# Nanobody mutations at the surface of DndE

The target is the bacterial DNA sulfur modification protein DndE: MRLRATPQSRRATSGSKWSSLMLPKRLRISKGATDNLKMLKGRTGLTPNLICRMALLLSLEDGPKGGLRNVEDLGSEFNSPTLFGEFAFLFESLIRQVHGELDTRQCAAVIVSHIDDGLERLRKSRSLSDLVQHSGLLSSVE

The starting nanobody, numbered sequentially like the target and not by an antibody scheme, is: QVQLVESGGGLVQPGRSLRLSCAASGYSFGRFAMAWYRQAPGKQRELVASITGGGITAYADSVKGRFTISRDNGKNTVYLQMNSLKPEDTAVYYCNVLLLGYWGQGTQVTVSS

Computed backbone of the complex, before any changes:
């Protein structure tokens, strides 16, 4: 059955507890995504977790297509509480809106695919680097 | 230097509407997600609504159906349309570049008869 966006949602409570029913506890991104992530970290100085969160958001905004790639999982591994931090409930809500209700294995697959897609988009764009330069998020080098 | 300025708050009666704006200066947000948070007296700040660069929205259950977040990237502005306001919506409302920890100064919304 093809995934589709549904109006069904259950907002997780705010706070820092990990209580996701859908998000995987761990996930491993592709080798290609790992390479893109390293380049973006070098270019921006942002942490891998932050870059992955931004990549995931960017890819999700274009709908489900970025989550349907057949990607290998031979790269870096993430602990999901660390990867998502306080935003786990937000990402679960967005994934459910774009893909509908998923089990944990399906959710892991779409997350890895979206991160791969989003990192590729961020690598080809200067928008993240421009924001960092103008925002003061990082110490600048004089 | 990026600055976020919230406006549109005020004192209104229950059932009324308000529209909040969050204008950015110094940088175009482009494709970054934006959010509205609120903090009621004695409570922790909570996420109210978010919107991606492409317009995908998410809402807290307490405001779903009553609040609408939108954005105009050409104006570097994010809006929160708040309909059917209740006393429990009383809070300082903040906009934020989601994930990046940039906050505005906030705008007070008070819903009281």
């Amino acid at each position: 059955m093809r995934l589709r966006a549904t109006p069904q949602s259950r907002r997780a409570t705010s706070g820092s507890k990990w209580s996701s029913l859908m998000l995987p506890k761990r996930l491993r991104i592709s080798k290609g995504a790992t390479d893109n992530l390293k380049m973006l970290k070098g270019r921006t100085g942002l942490t891998p977790n932050l870059i992955c969160r931004m990549a995931l958001l960017l890819s999700l905004e274009d709908g489900p297509k970025g989550g349907l790639r057949n990607v290998e999982d031979l790269g870096s591994e993430f602990n999901s509480p660390t990867l998502f931090g306080e935003f786990a409930f937000l990402f679960e809500s967005l994934i459910r809106q774009v893909h509908g209700e998923l089990d944990t294995r399906q959710c892991a697959a779409v997350i890895v695919s979206h991160i791969d897609d989003g990192l590729e988009r961020l690598r080809k764009s200067r928008s993240l680097s421009d924001l960092v330069q103008h925002s003061g998020l990082l110490s600048s080098v004089e | 230097q990026v600055q976020l300025v919230e406006s549109g708050g005020g004192l209104v009666q229950p059932g009324r509407s308000l529209r909040l704006s969050c204008a950015a200066s110094g940088y175009s947000f482009g494709r970054f997600a934006m959010a509205w948070y609120r903090q009621a007296p004695g409570k922790q700040r909570e996420l109210v609504a978010s919107i991606t660069g492409g317009g995908i929205t998410a809402y807290a259950d307490s405001v779903k159906g009553r609040f609408t977040i939108s954005r105009d990237n050409g104006k570097n502005t994010v809006y929160l349309q708040m309909n059917s306001l209740k006393p429990e919506d009383t809070a300082v409302y903040y906009c934020n570049v989601l994930l990046l920890g940039y906050w505005g100064q906030g705008t007070q919304v008070t819903v009281s008869s």

All structures and binding outcomes here are computed predictions, not laboratory measurements.

## Side chains facing the target's helices

What follows from changing the binder's F to L at position 32 and I to W at position 56? Predicted binding is weaker, and both mutations are dropped. F32 lies against the target's M54, S127, L128 and L131, whereas the smaller leucine finds no lasting partner. W56 trades isoleucine's contact with target E61 for Q97 and V98. As the binder shifts, its Y102 also loses a hydrogen bond to target S135. Either mutation could be responsible.

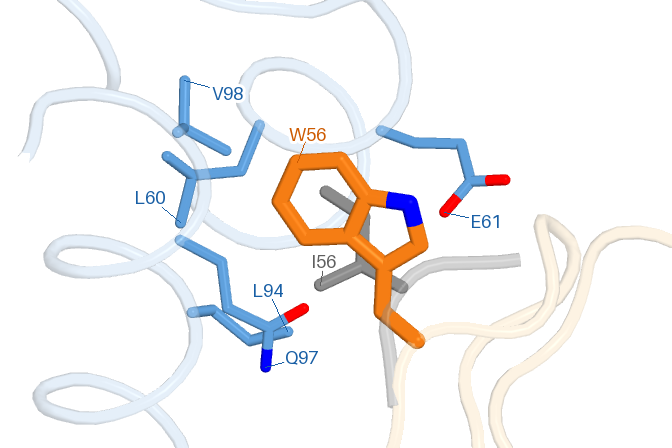
I to W at position 56 near target E61, Q97 and V98, with the old side chain gray, the new one orange and target residues blue. Each close-up shows one of several predicted models, with close polar atoms joined by dashes; only those that persist from model to model count as bonds in the text.

How does the binder fare with Y to A at position 27 and L to F at position 99? The prediction is about level, so the starting design stays. Alanine gives up tyrosine's contacts with target L131 and H134. In CDR3, F99 keeps leucine's partners, target R53, M54, L57 and F87, and also reaches L90 and F91. A loss in one loop may offset a gain in the other.

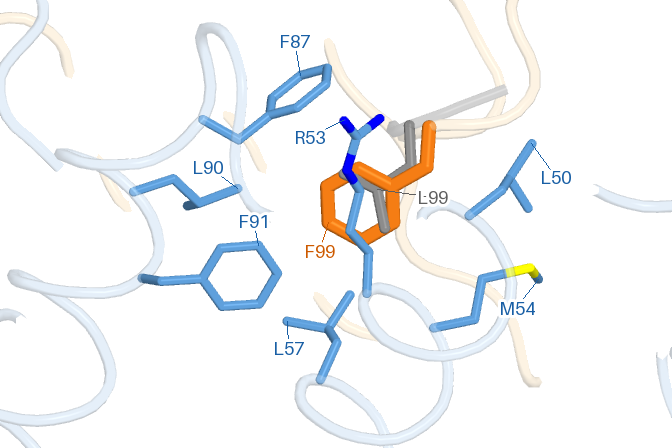
L to F at position 99, among target R53, M54, L57, F87, L90 and F91.

## CDR2 and position 100

What about A to V at position 58 together with L to F at position 100? This mutant comes out ahead in the prediction, and both mutations are carried forward. A58 only grazes the target, while valine's extra methyl groups settle against target L90, S93 and L94. F100 keeps target L50 and M54 but loses L131 and L137, and the binder's Y102 loses its bond to target S135. Better filling of the largely nonpolar patch at 58 is a plausible explanation, though neither mutation is tested alone.

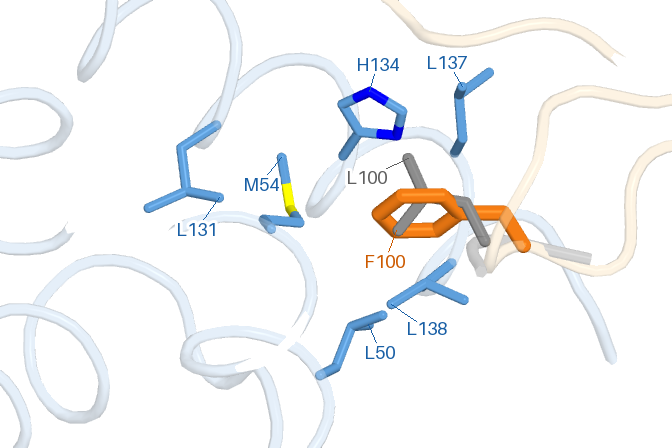
L to F at position 100, with target L50, M54, L131 and L137.

Does Y to N at position 59 make a difference? Predicted binding is stronger, and N59 joins the best design so far. Both side chains merely brush target F89, so local contacts do not explain the gain. The effect may be indirect: the binder resettles, its F100 reaches target L128, and its Y102 regains the hydrogen bond to target S135.

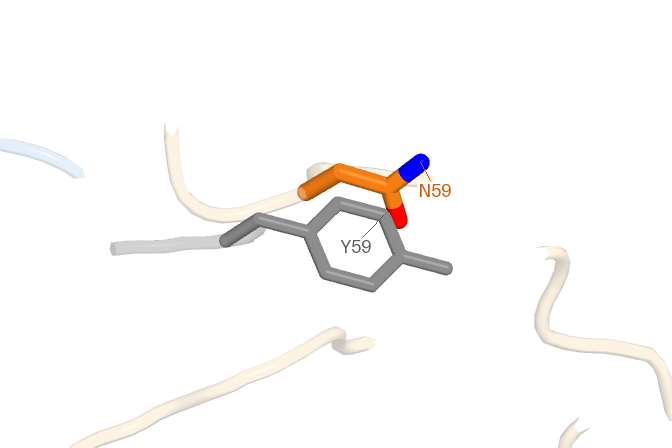
Y to N at position 59, with no target residue close enough to be drawn.

What happens with G to L at position 53 and F to Y at position 100? The mutant falls far behind in the prediction and is discarded. No reliable bound arrangement emerges, so its contacts cannot be read. Beforehand, the backbone of G53 hydrogen-bonds to target E61, and F100 sits among target L50, M54, L128 and L131. Leucine might crowd the first site, or tyrosine might bury an unpaired hydroxyl in the second.

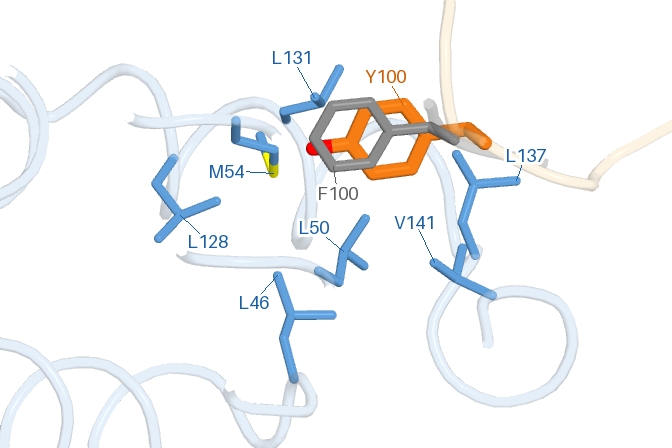
F to Y at position 100, with target L50, M54, L128 and L131.

## Positions 98 and 102 in CDR3

How does Y to H at position 102 compare with the best design so far? It is predicted to bind more weakly, and tyrosine stays. Y102 rests against target L131, S135 and L137 and hydrogen-bonds to S135, while histidine holds only L137. The binder's T52 also loses a hydrogen bond to target E61. The smaller, more polar ring probably cannot cover the same surface.

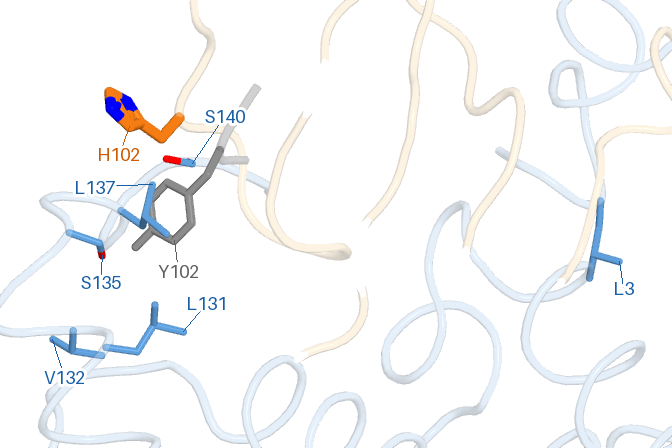
Y to H at position 102, near target L131, S135 and L137.

And Y to R at position 102? This too is inferior by the score and is set aside. Arginine only skims target S135, G136 and L137, and the hydrogen bond is gone. The binder shifts so that its V2 and Y27 meet target H134, but its F100 leaves target L128. A flexible, charged chain seems a poor substitute for a flat ring between leucines.

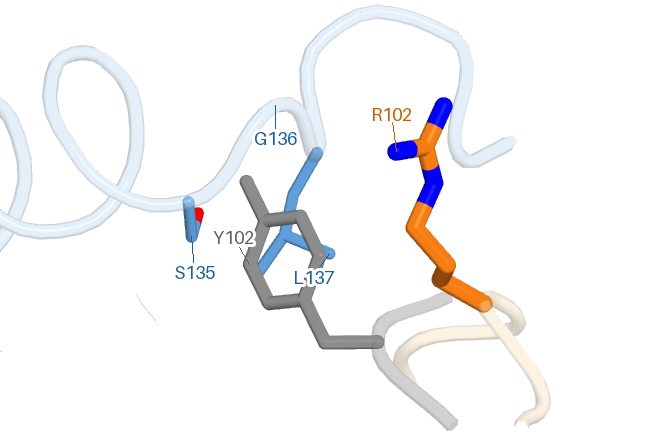
Y to R at position 102 beside target S135, G136 and L137, with the old binder laid onto the new pose.

What does L to A at position 98 do? Predicted binding is much weaker, so leucine is retained. L98 nestles against target F87 and L90, which alanine's single methyl group hardly reaches. Farther away, the binder's R31 and F32 both slip off target S127. This small hydrophobic contact appears to help seat the whole nanobody.

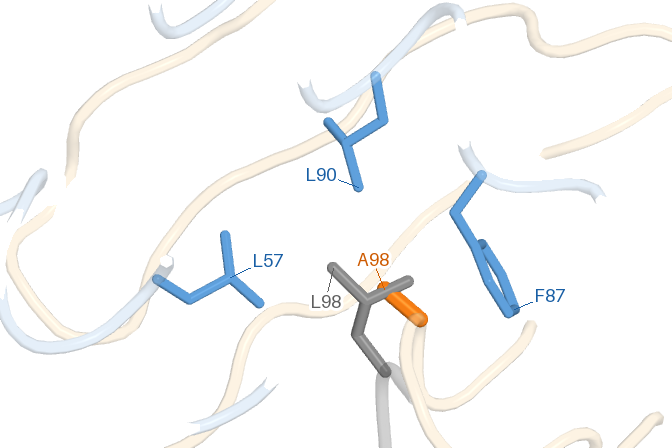
L to A at position 98, facing target L57, F87 and L90.

What is the effect of Y to D at position 102? It is computed to be strongly unfavorable and is rejected. Aspartate keeps none of tyrosine's contacts with target L131, S135 and L137, and the binder's T52 again loses its bond to target E61. A short carboxylate is costly to remove from water and offers leucines little, which may explain the large drop.

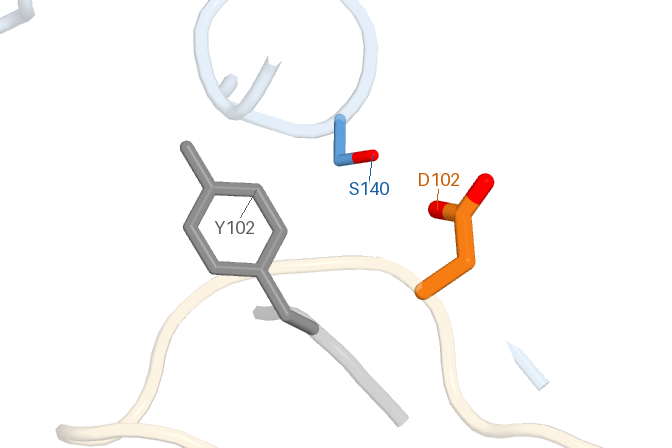
Y to D at position 102 with target S140, the old binder laid onto the new pose.

How do R to Y at position 31 and Y to N at position 102 fare together? The pair comes out far behind in the prediction, and neither is kept. R31 in CDR1 hydrogen-bonds to target S127, whereas Y31 is left with a glancing contact to target E61. N102 bonds to the backbone of target G136 and L137 and touches L137 and L138, but leaves L131 and S135. New hydrogen bonds do not guarantee a gain, although the loss cannot be assigned to one position.

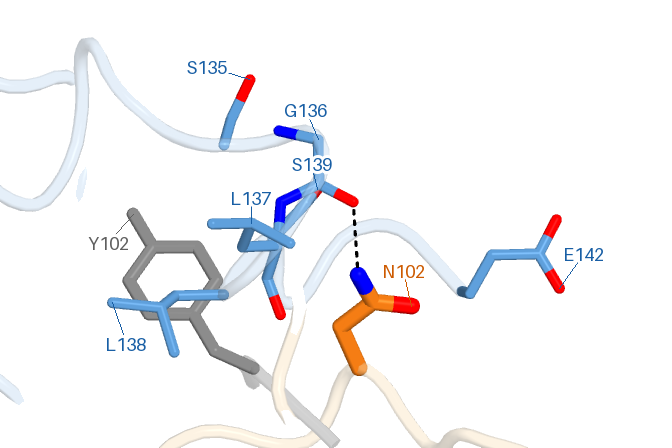
Y to N at position 102 near target S135, G136, L137 and L138, with the old binder laid onto the new pose.

What comes of L to P at position 98 with F to Y at position 100? Predicted binding is far weaker, and the mutant is dropped. The model cannot place it with confidence, so the fate of L98's contacts with target F87 and L90, and of F100's with its hydrophobic patch, is unknown. Proline could distort CDR3. Tyrosine at 100 appears in both mutants that lack a dependable placement, making it a suspect, though it always has a companion mutation.

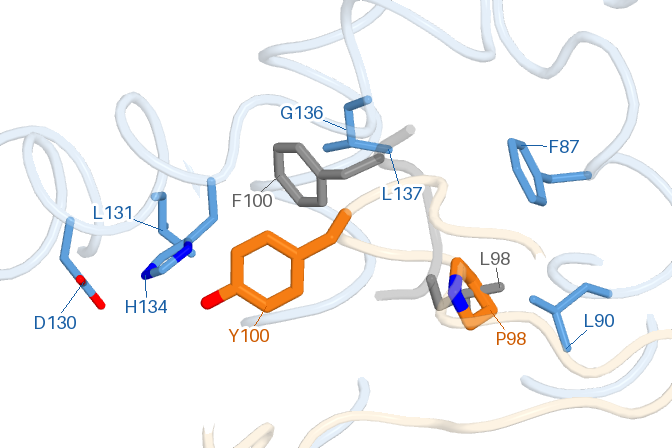
L to P at position 98 and F to Y at position 100, with target F87, L90, L131 and L137.

What about L to I at position 98? The mutant is predicted to bind more weakly, so L98 remains. Isoleucine still meets target F87 and L90, but the binder shifts: its F32 leaves target M54 and S127, and its F100 swaps target L128 for L137. Isoleucine is the same size as leucine but branches nearer the backbone, so shape seems to matter here as well as hydrophobicity.

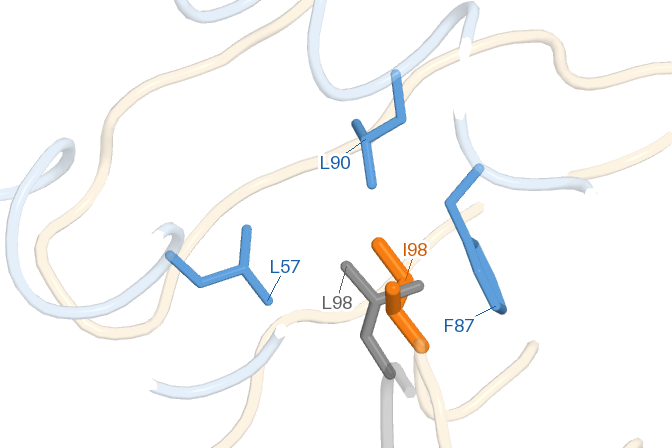
L to I at position 98, beside target L57, F87 and L90.

## CDR2 beside the target's E61 and D62

What results from G to S at position 53 and G to K at position 54? The mutant is superior by the score and becomes the best design so far. Both glycines hydrogen-bond to target E61 through their backbones, and the new residues preserve those bonds. S53 adds a side-chain hydrogen bond to E61, while K54 lies along E61 and D62 and forms a salt bridge with D62. A hydroxyl and a positive charge suit this acidic patch and probably outweigh the binder's lost contacts with target S127 and L128. Their separate shares are unknown.

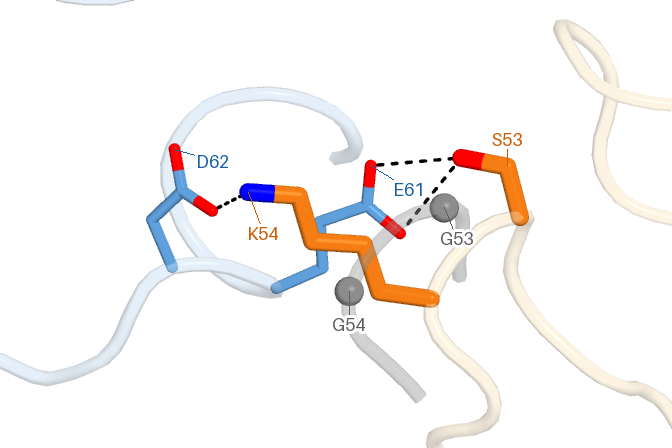
G to S at position 53 and G to K at position 54, next to target E61 and D62.

## Position 27 and the middle of CDR3

How does the binder respond to Y to F at position 27 and L to Y at position 99? The combination is computed to be strongly unfavorable and is not kept. Y27 now rests on target S135, but F27 has no consistent partner. Y99 retains target R53, M54, F87 and F91 and adds L50 and L57, so lost contact at 99 is not the explanation. Phenylalanine there accompanied a level result on an earlier background, which hints that tyrosine's hydroxyl may be unwelcome in this mostly nonpolar pocket.

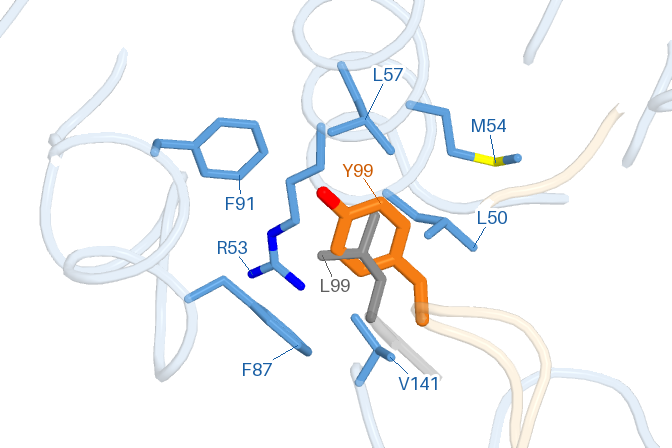
L to Y at position 99, among target L50, R53, M54, L57, F87 and F91.

What if Y to F at position 27 is paired with F to I at position 100? Predicted binding is essentially unchanged, and the best design so far stands. F27 touches target L131 in place of S135. I100 keeps target M54 and L137 and exchanges L50 for L131, so the patch seems to accept another nonpolar shape. Since F27 is tolerated here, Y99 is the likelier cause of the previous loss, though neither is isolated.

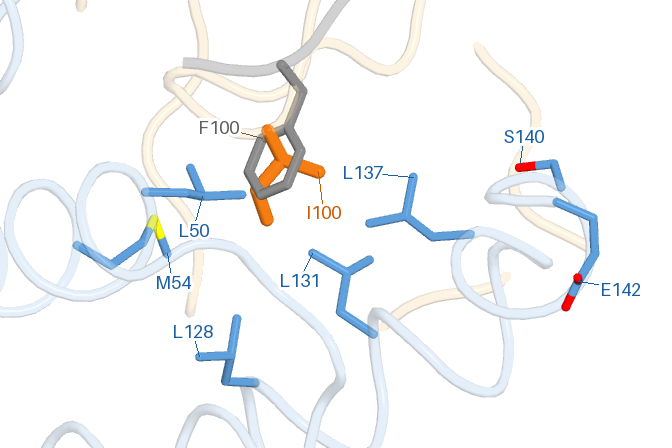
F to I at position 100, with target L50, M54, L131 and L137.

## What DndE wants from a binder

The best design overall carries S53, K54, V58, N59 and F100. It is predicted to bind far more tightly than the start, with a confidently modelled interface.

Its sequence is: QVQLVESGGGLVQPGRSLRLSCAASGYSFGRFAMAWYRQAPGKQRELVASITSKGITVNADSVKGRFTISRDNGKNTVYLQMNSLKPEDTAVYYCNVLLFGYWGQGTQVTVSS

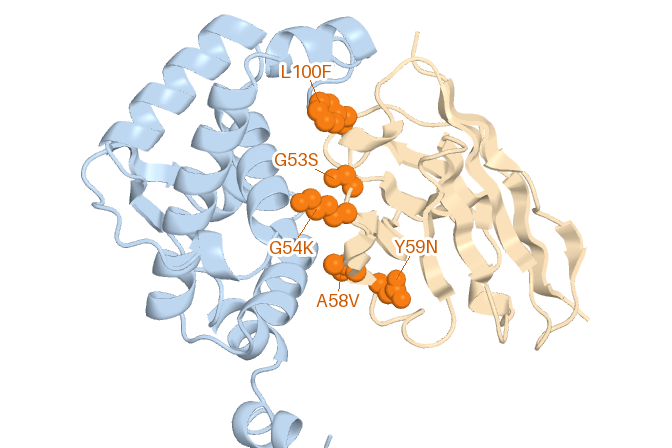
The whole final complex, with the target pale blue, the binder pale orange and the side chains that differ from the start as orange spheres.

The predictions favor a hydrophobic CDR3. The binder's position 98 does best with leucine against target F87 and L90, while 99 and 100 suit nonpolar side chains around target M54. Tyrosine is preferred at 102, where it finally lies against target L137 and S140 and hydrogen-bonds to the backbone of G136. In CDR1, R31 and F32 cover target L131 and are worth retaining, although each is replaced only in a pair. Position 27 appears more forgiving.

In CDR2, the predictions favor serine at 53 with lysine at 54 facing target E61 and D62, supported by hydrogen bonds from the binder's T52 to target E61 and from its T57 backbone to target Q97. Valine suits 58 against target L90 and L94, and asparagine at 59 seems to help indirectly.

They disfavor shrinking or reshaping L98 and replacing Y102 with histidine, arginine or especially aspartate. On the less certain evidence of paired mutations, they also argue against tyrosine at 99 or 100, proline at 98, leucine at 53 and asparagine at 102.